Shaping a nanobody against SepF

The surface our binder covers runs from the end of a helix, through a loop and along a strand, with a second loop and another helix alongside. It belongs to SepF, a cell division protein, here from Frankiaceae.

The target sequence is: MSDDASPDEEALVFEVADYGDAHHAITAYRENGVVIVDYRAADEATQRRVADICTGASLARGFSPFRLATGVYFLTTGRFPTRTERQKFRD

The starting nanobody is: QVKLEESGGGLVQAGRSLRLSCAASEHTDSLANMGWFRQAPGKERESVAVINGFFGRTSYADSVKGRFTISRDNAKKTLYLQMNSLKPEDTAVYYCAAIRSIYDTELSWGQGTQVTVSS

This is the structural model for those sequences.
Amino acid sequence: MSDDASPDEEALVFEVADYGDAHHAITAYRENGVVIVDYRAADEATQRRVADICTGASLARGFSPFRLATGVYFLTTGRFPTRTERQKFRD
Amino acid sequence: QVKLEESGGGLVQAGRSLRLSCAASEHTDSLANMGWFRQAPGKERESVAVINGFFGRTSYADSVKGRFTISRDNAKKTLYLQMNSLKPEDTAVYYCAAIRSIYDTELSWGQGTQVTVSS
Repeated sequence: MSDDASPDEEALVFEVADYGDAHHAITAYRENGVVIVDYRAADEATQRRVADICTGASLARGFSPFRLATGVYFLTTGRFPTRTERQKFRD
Repeated sequence: QVKLEESGGGLVQAGRSLRLSCAASEHTDSLANMGWFRQAPGKERESVAVINGFFGRTSYADSVKGRFTISRDNAKKTLYLQMNSLKPEDTAVYYCAAIRSIYDTELSWGQGTQVTVSS
């Protein structure tokens, strides 16, 4: 059952505290589709850099990212985040 | 929040077409994504089609590929869904969704328009 599950129903979450960690999220985005990047633990300068690279990566695929919360981006391949994905970060 | 108003729903026979429209109260961020969802009775709301405002890139649910076409008219602030070769399984309330700014965390939704496809 799990190997037939829709990959778009549950986006993997990448926690990014350092700029170097961002490439793991971008690689996963390129290779596997939708991902969530949670960079709330990064310092202010790093957050700006991560937000920019995520935005650029999503735009290169033709869609803007969805902002799930301050410091949390959903990088899409052409779907909206689900209600569950959006609610995960409301608190 | 952007106010959205869907129109164009109705009762149609299978194999026929409908065109849905969604009028927005204001311009949205040109980079923002917009789209259509649908919700059949007893089922969860599902994404049907997405379009990016700047690039015009589109994406579709597998169940509607080749039959539905999303488009927009930026000057009219209107999003469209052309639905061809309709099937009874397309019966649902159709909602448009948009976001005013890519910085916003909340999607704006319309009230929905009923599409009923009879065999």

The structures are computed, and the effect of each replacement is inferred from how a model rates the interface, so nothing here is measured. Numbering runs sequentially along each chain, without an antibody scheme. Each step is compared with the template, our best design so far. Replaced residues are always the binder's, and the residues they touch are the target's.

We begin with F55Y+R57Y+T58V+L107G. In CDR2, F55 rests on the target's L59 and G62, R57 lies against G62 and F63, and T58 grazes F63. In CDR3, L107 meets F80. This combination is likely a large setback. The model cannot place the binder reliably. Stripping away the leucine side chain may cost hydrophobic contact, but any of the four could be responsible.

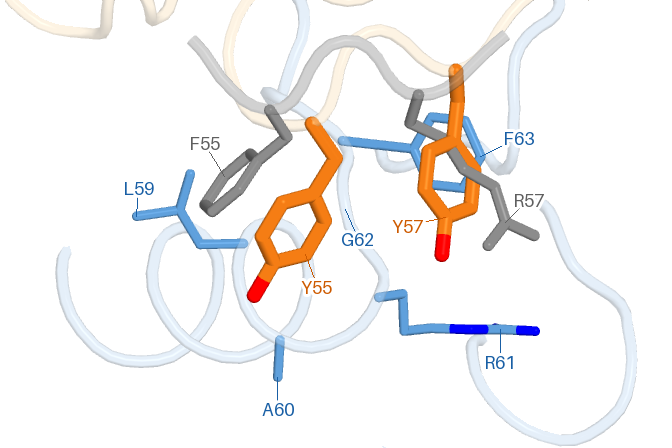
F55Y and R57Y near the target's L59 to F63, with old side chains gray, new ones orange and target residues blue. Dashes in these pictures mark polar contacts in a single prediction; the discussion ignores those that don't recur across predictions.

Next is Y103V, in CDR3, where the tyrosine's backbone hydrogen-bonds to the target's R67. Predicted affinity is sharply down, and no dependable pose emerges. Valine has the same backbone groups, so perhaps its short, branched side chain supports the loop poorly.

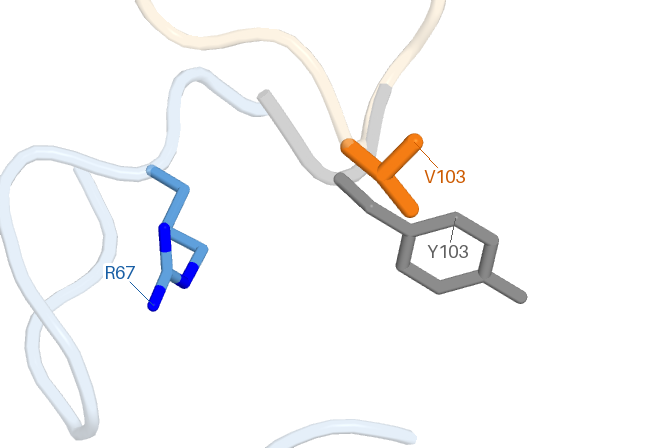
Y103V beside the target's R67.

L31N changes a CDR1 leucine whose backbone bonds to the target's S64. Should the binder carry it, affinity is expected to fall steeply. The complex becomes too uncertain to read, though a polar amide may fail to hold the loop as leucine does.

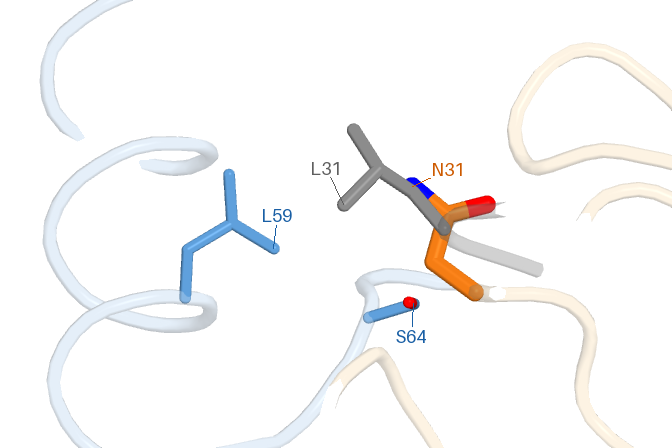
L31N near the target's L59 and S64.

Now take L31E+N33D+G35R+S59K. L31 bonds to the target's S64, as does N33, which also lies against F63 and F66. G35 brushes F80, and S59 bonds to the backbone of G78. In a word, the prediction is worse, and by a lot. No reliable pose is found. Four new charges may be too much for a largely uncharged patch.

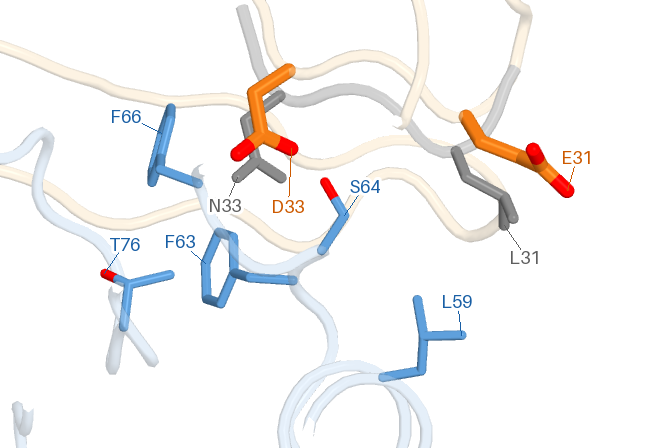
N33D and L31E, laid onto the template's pose, near the target's F63, S64 and F66.

With the starting design still our template, we try V50T+I99N+Y103L+T105I. V50 touches the target's F63 and G78 to F80, I99 has no steady partner, Y103 bonds to R67, and T105 lies along R67 to A69. Looking at this set, the predicted verdict is favorable, and it becomes the template.

T50 hydrogen-bonds to the backbone of the target's G78 while keeping F80, and N99 reaches F66. I105 rests on R67 and A69, L103 only skims R67 and Y73, and the binder's F54 picks up S64. Threonine is valine's size with a hydroxyl, a plausible fit beside exposed backbone, but the four share the credit.

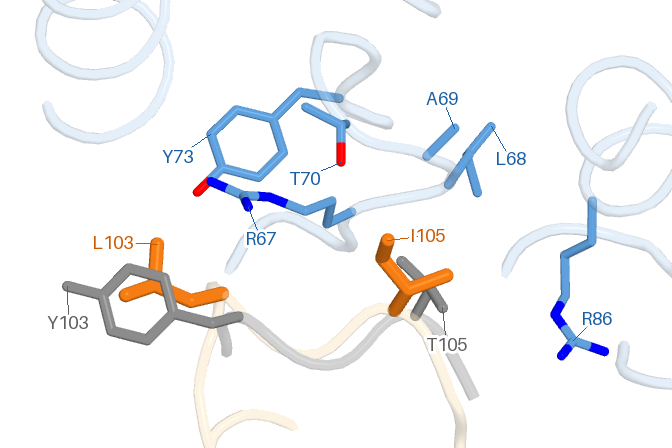
T105I and Y103L along the target's R67 to T70 and Y73.

M34L alters a CDR1 methionine that hardly reaches the target's F80. It is likely an improvement, and we carry it forward. Leucine is just as distant, so the contacts don't explain the gain. This position usually faces the nanobody's core, where leucine might steady the loop.

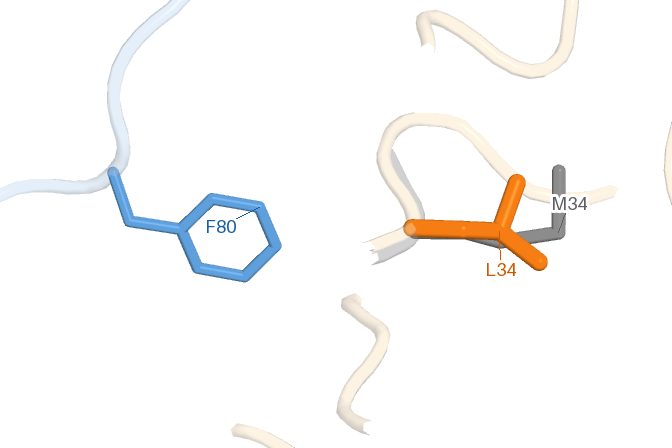
M34L with the target's F80.

D104Y replaces a CDR3 aspartate at the fringe of the target's R67. Here predicted affinity is down. Tyrosine gains no real contact, and the binder's I102 loses its backbone bond to the target's Y73. The aspartate may help shape the loop, or offer a loose attraction to the arginine.

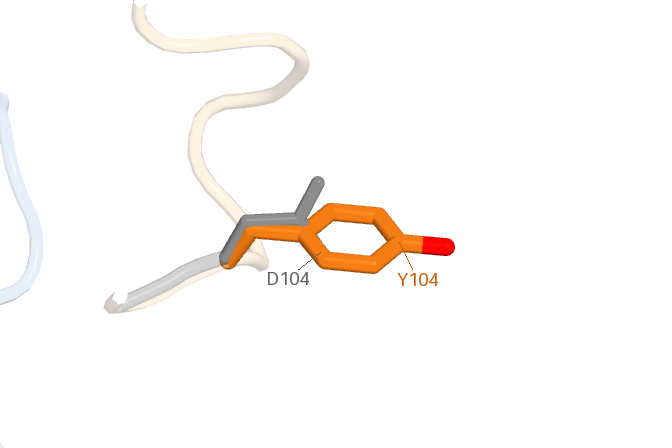
D104Y, with no target residue close enough to be drawn.

Then comes I102E. The isoleucine sits on the target's T55 and P65, with that backbone bond to Y73. With glutamate here, affinity is expected to fall. The side chain still meets T55 and P65, but the bond goes, and the binder's A32, N33 and F54 lose contacts with S64. A charge on this mostly nonpolar spot probably unsettles the neighboring loops.

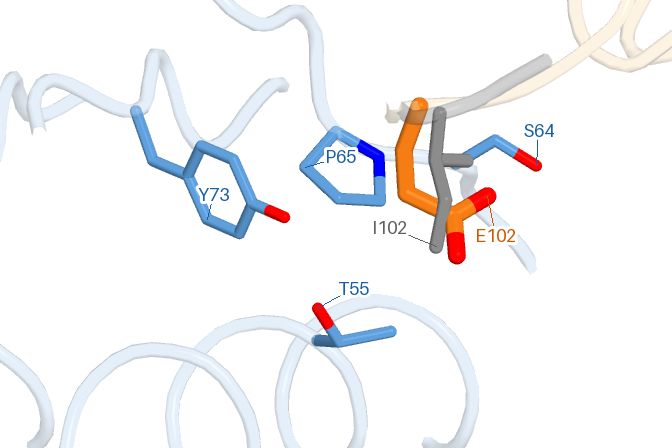
I102E among the target's T55, S64, P65 and Y73.

Consider T50V+N99Q+L103Y+I105T. In the current template, T50 holds the target's G78 and F80, N99 touches F66, L103 bonds through its backbone to R67, and I105 covers R67 to A69. My one-word summary of the prediction is worse. Q99 adds a bond to the backbone of P65 and Y103 keeps R67, but V50 loses G78 and T105 loses L68. The missing hydroxyl at 50 is one suspect among several.

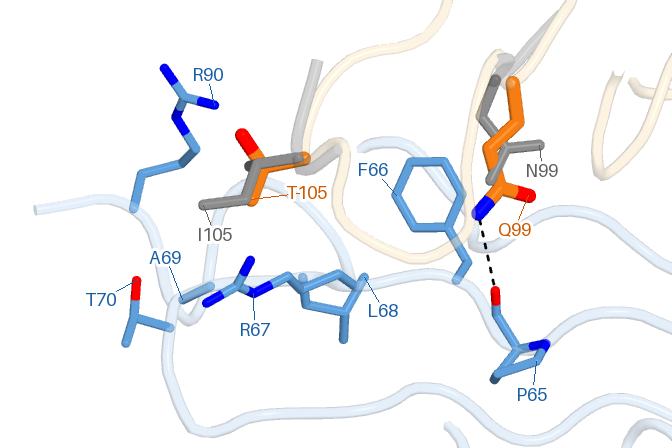
I105T and N99Q along the target's P65 to T70.

In A32G+N52F+F55P+I105R, both A32 and N52 give hydrogen bonds to the target's S64, F55 covers L59 and G62, and I105 follows the strand from R67 to A69. The computed verdict is strongly unfavorable, with no trustworthy pose. Glycine and proline could disturb the loops, and the new arginine could repel R67, but we can't separate these effects.

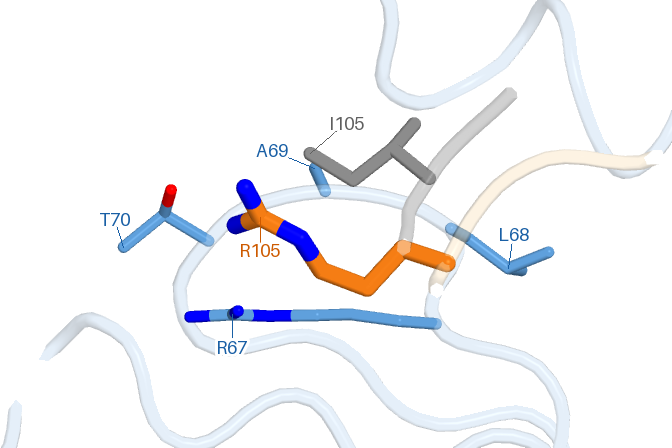
I105R, laid onto the template's pose, by the target's R67 to T70.

A97K changes a small residue at the base of CDR3, just within reach of the target's F80. It is likely a major setback. The model finds no convincing complex, perhaps because a long, charged side chain has no room beside that ring.

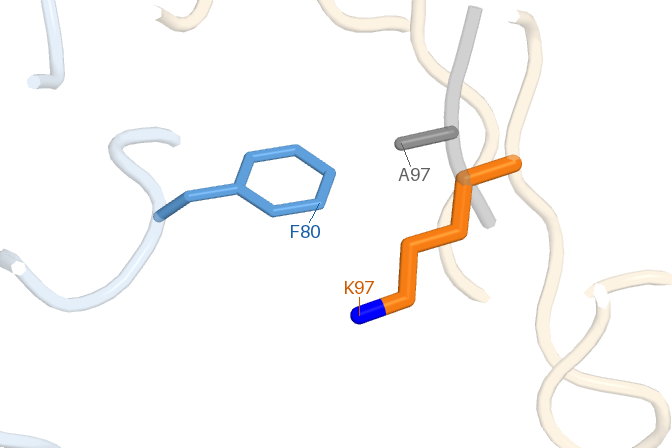
A97K near the target's F80.

We turn to T50V+F55V+N99I+L103F. These positions touch, in order, the target's G78 and F80, L59 and G62, F66, and R67. Predicted affinity is far down. F103 keeps its backbone bond, but V50 loses G78, V55 loses L59, and I99 leaves F66, as does the binder's L107. The thinner contact at several sites probably adds up.

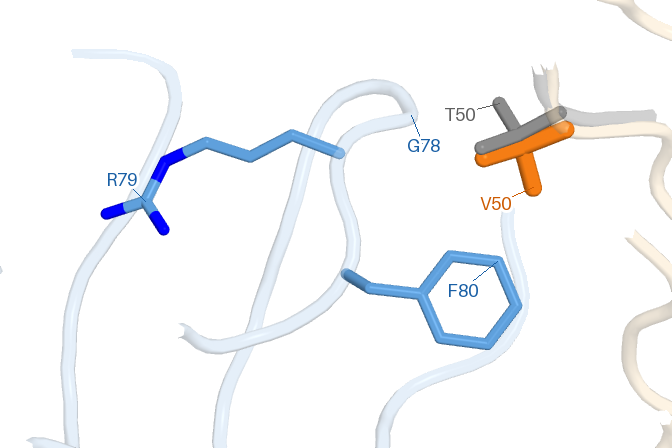
T50V by the target's G78, R79 and F80.

Now L103Y comes alone, at the leucine whose backbone bonds to the target's R67. Should the binder carry it, affinity is predicted to rise, so this is our new template. The bond is unchanged and gives no explanation, though the ring may brace CDR3. Notice that the same replacement was part of a losing set, and its reverse part of a winning one. A group's result can hide what one member does.

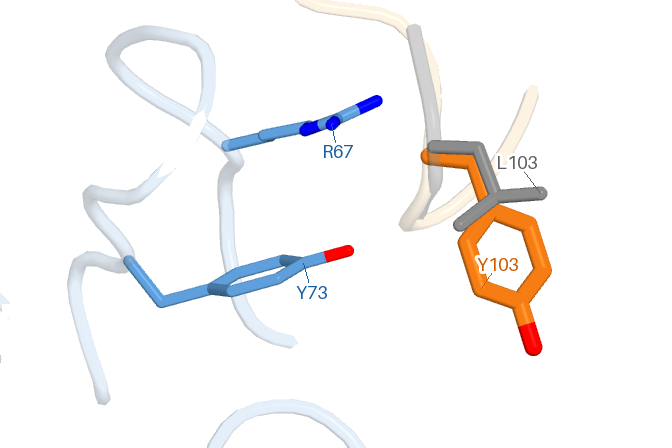
L103Y beside the target's R67 and Y73.

F55R replaces the ring now covering the target's L59, G62 and F63. In a word, the forecast is worse. Arginine only brushes G62, and contacts with S64 rearrange, with the binder's N33 losing a bond and F54 losing touch. A flexible, charged side chain seems a poor cover for this hydrophobic patch.

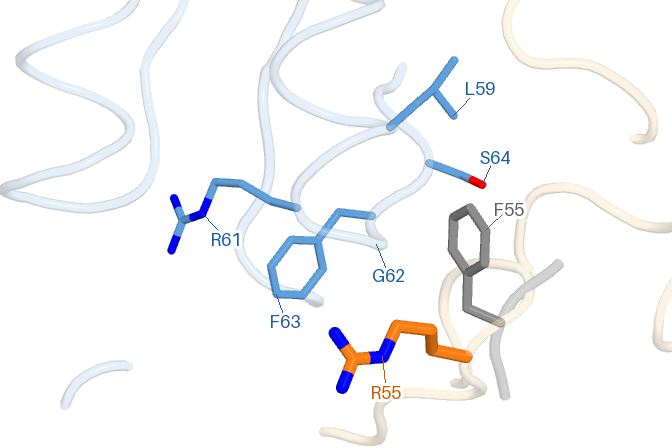
F55R over the target's L59 and R61 to S64.

N52F, also in CDR2, changes an asparagine hydrogen-bonded to the target's S64. The predicted verdict on binding is strongly unfavorable. The ring touches plenty, including F63, S64, F66, T76 and G78. Yet the asparagine's bond is gone, along with those from the binder's N33 to S64 and T50 to G78. Bulk here apparently disrupts polar contacts that matter more than the added packing.

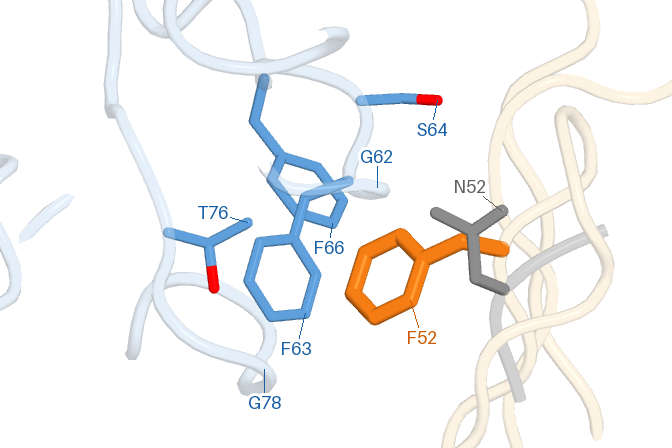
N52F among the target's F63, S64, F66, T76 and G78.

G35N puts a side chain on a glycine that lies at the edge of the target's F80. This is likely a large setback. No reliable pose remains, and my inference is that glycine leaves space the ring needs.

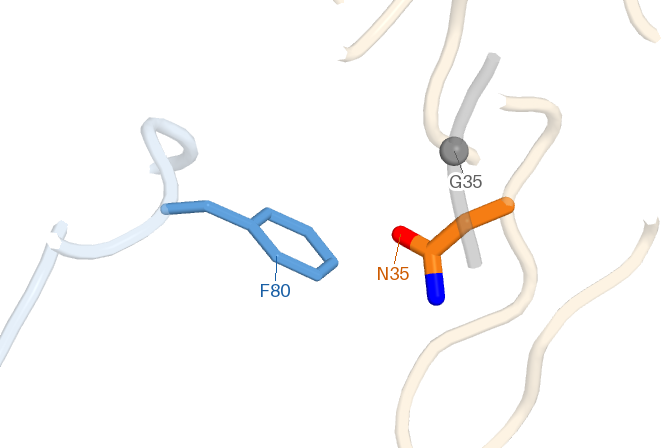
G35N next to the target's F80.

Next we have A32R+I102P+I105F+L107M. A32 bonds to the target's S64, I102 contacts S64, P65 and Y73, I105 covers R67 to A69, and L107 nestles among F66, F80 and R86. Predicted affinity drops a long way, and the binder's placement is uncertain. Proline lacks a backbone hydrogen to donate and could upset CDR3, though the other three may contribute.

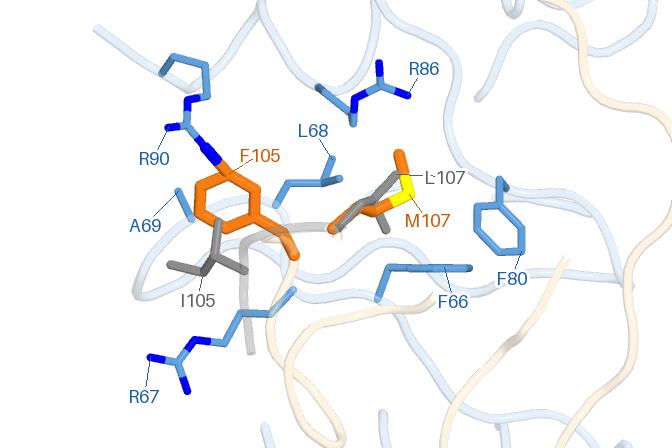
I105F and L107M near the target's F66 to A69, F80 and R86.

For N52M+R57L+A97V+I102V, recall that N52 bonds to the target's S64, A97 borders F80, and I102 meets S64, P65 and Y73. R57 now bonds to the backbone of R61 and rests on F63. With this set, affinity is expected to fall heavily. M52 spreads across F63, F66 and F80, V97 reaches F80, and V102 keeps Y73. But the bonds from 52 and 57 vanish, as does the one from A32 to S64. Again, greasy contact seems not to repay lost hydrogen bonds.

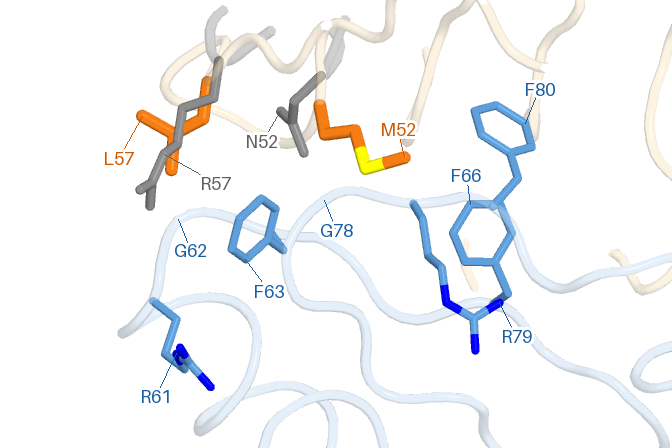
N52M and R57L near the target's R61 to F63, F66 and G78 to F80.

Then there is R57L+I102Q+D104Q+L107V. R57 holds the target's R61 and F63, I102 holds S64, P65 and Y73, D104 skirts R67, and L107 touches F66, F80 and R86. Summed up, the prediction is much worse. The binder shifts, with L57 on L59 and G62 and Q104 on R67. Q102 loses its old partners, V107 keeps only F80, and T50 lets go of G78. Several anchors weakening together could explain the slide.

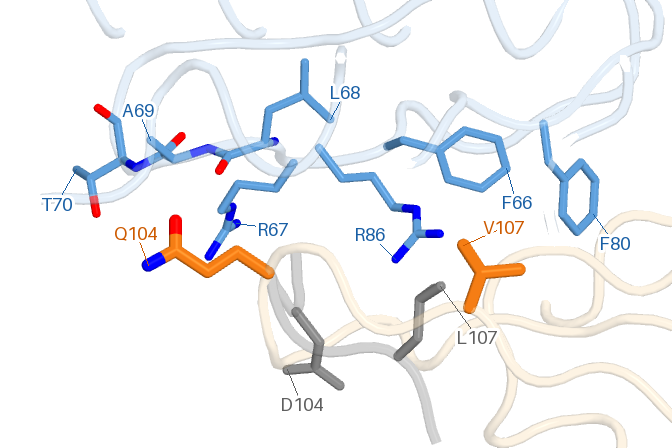
L107V and D104Q near the target's F66 to T70, F80 and R86.

The best design overall is therefore the start with M34L+V50T+I99N+T105I, its tyrosine at 103 restored. It is predicted to bind far better than the start, with a confidently modelled interface.

Its sequence is: QVKLEESGGGLVQAGRSLRLSCAASEHTDSLANLGWFRQAPGKERESVATINGFFGRTSYADSVKGRFTISRDNAKKTLYLQMNSLKPEDTAVYYCAANRSIYDIELSWGQGTQVTVSS

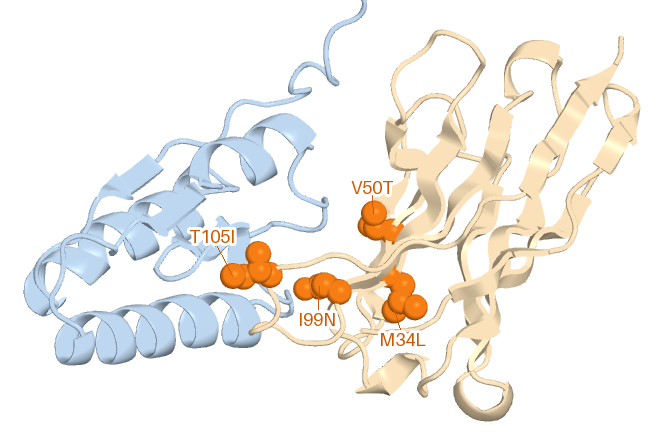
The final complex, target pale blue and binder pale orange, with side chains that differ from the start as orange spheres.

So what does SepF want? The predictions favor hydrogen bonds at its exposed loops, with hydrophobic cover around them. The binder's A32, N33 and N52 bond to the target's S64, T50 to G78, and R57 to R61. Phenylalanines at binder positions 54 and 55 cover the target's L59. In CDR3, I102 sits on the target's P65, Y103 bonds to R67, I105 follows the strand, and L107 meets F66 and F80. N99 also touches F66, and E106 forms a salt bridge with R90, though that pairing is never tested.

The predictions also favor leucine at binder positions 31 and 34, aspartate over tyrosine at 104, and small residues at 35 and 97, beside the target's F80. They argue against charge at 55, 97 or 102, valine at 103, and trading the small polar residue at 52 for hydrophobic bulk, however much more of the target it touches.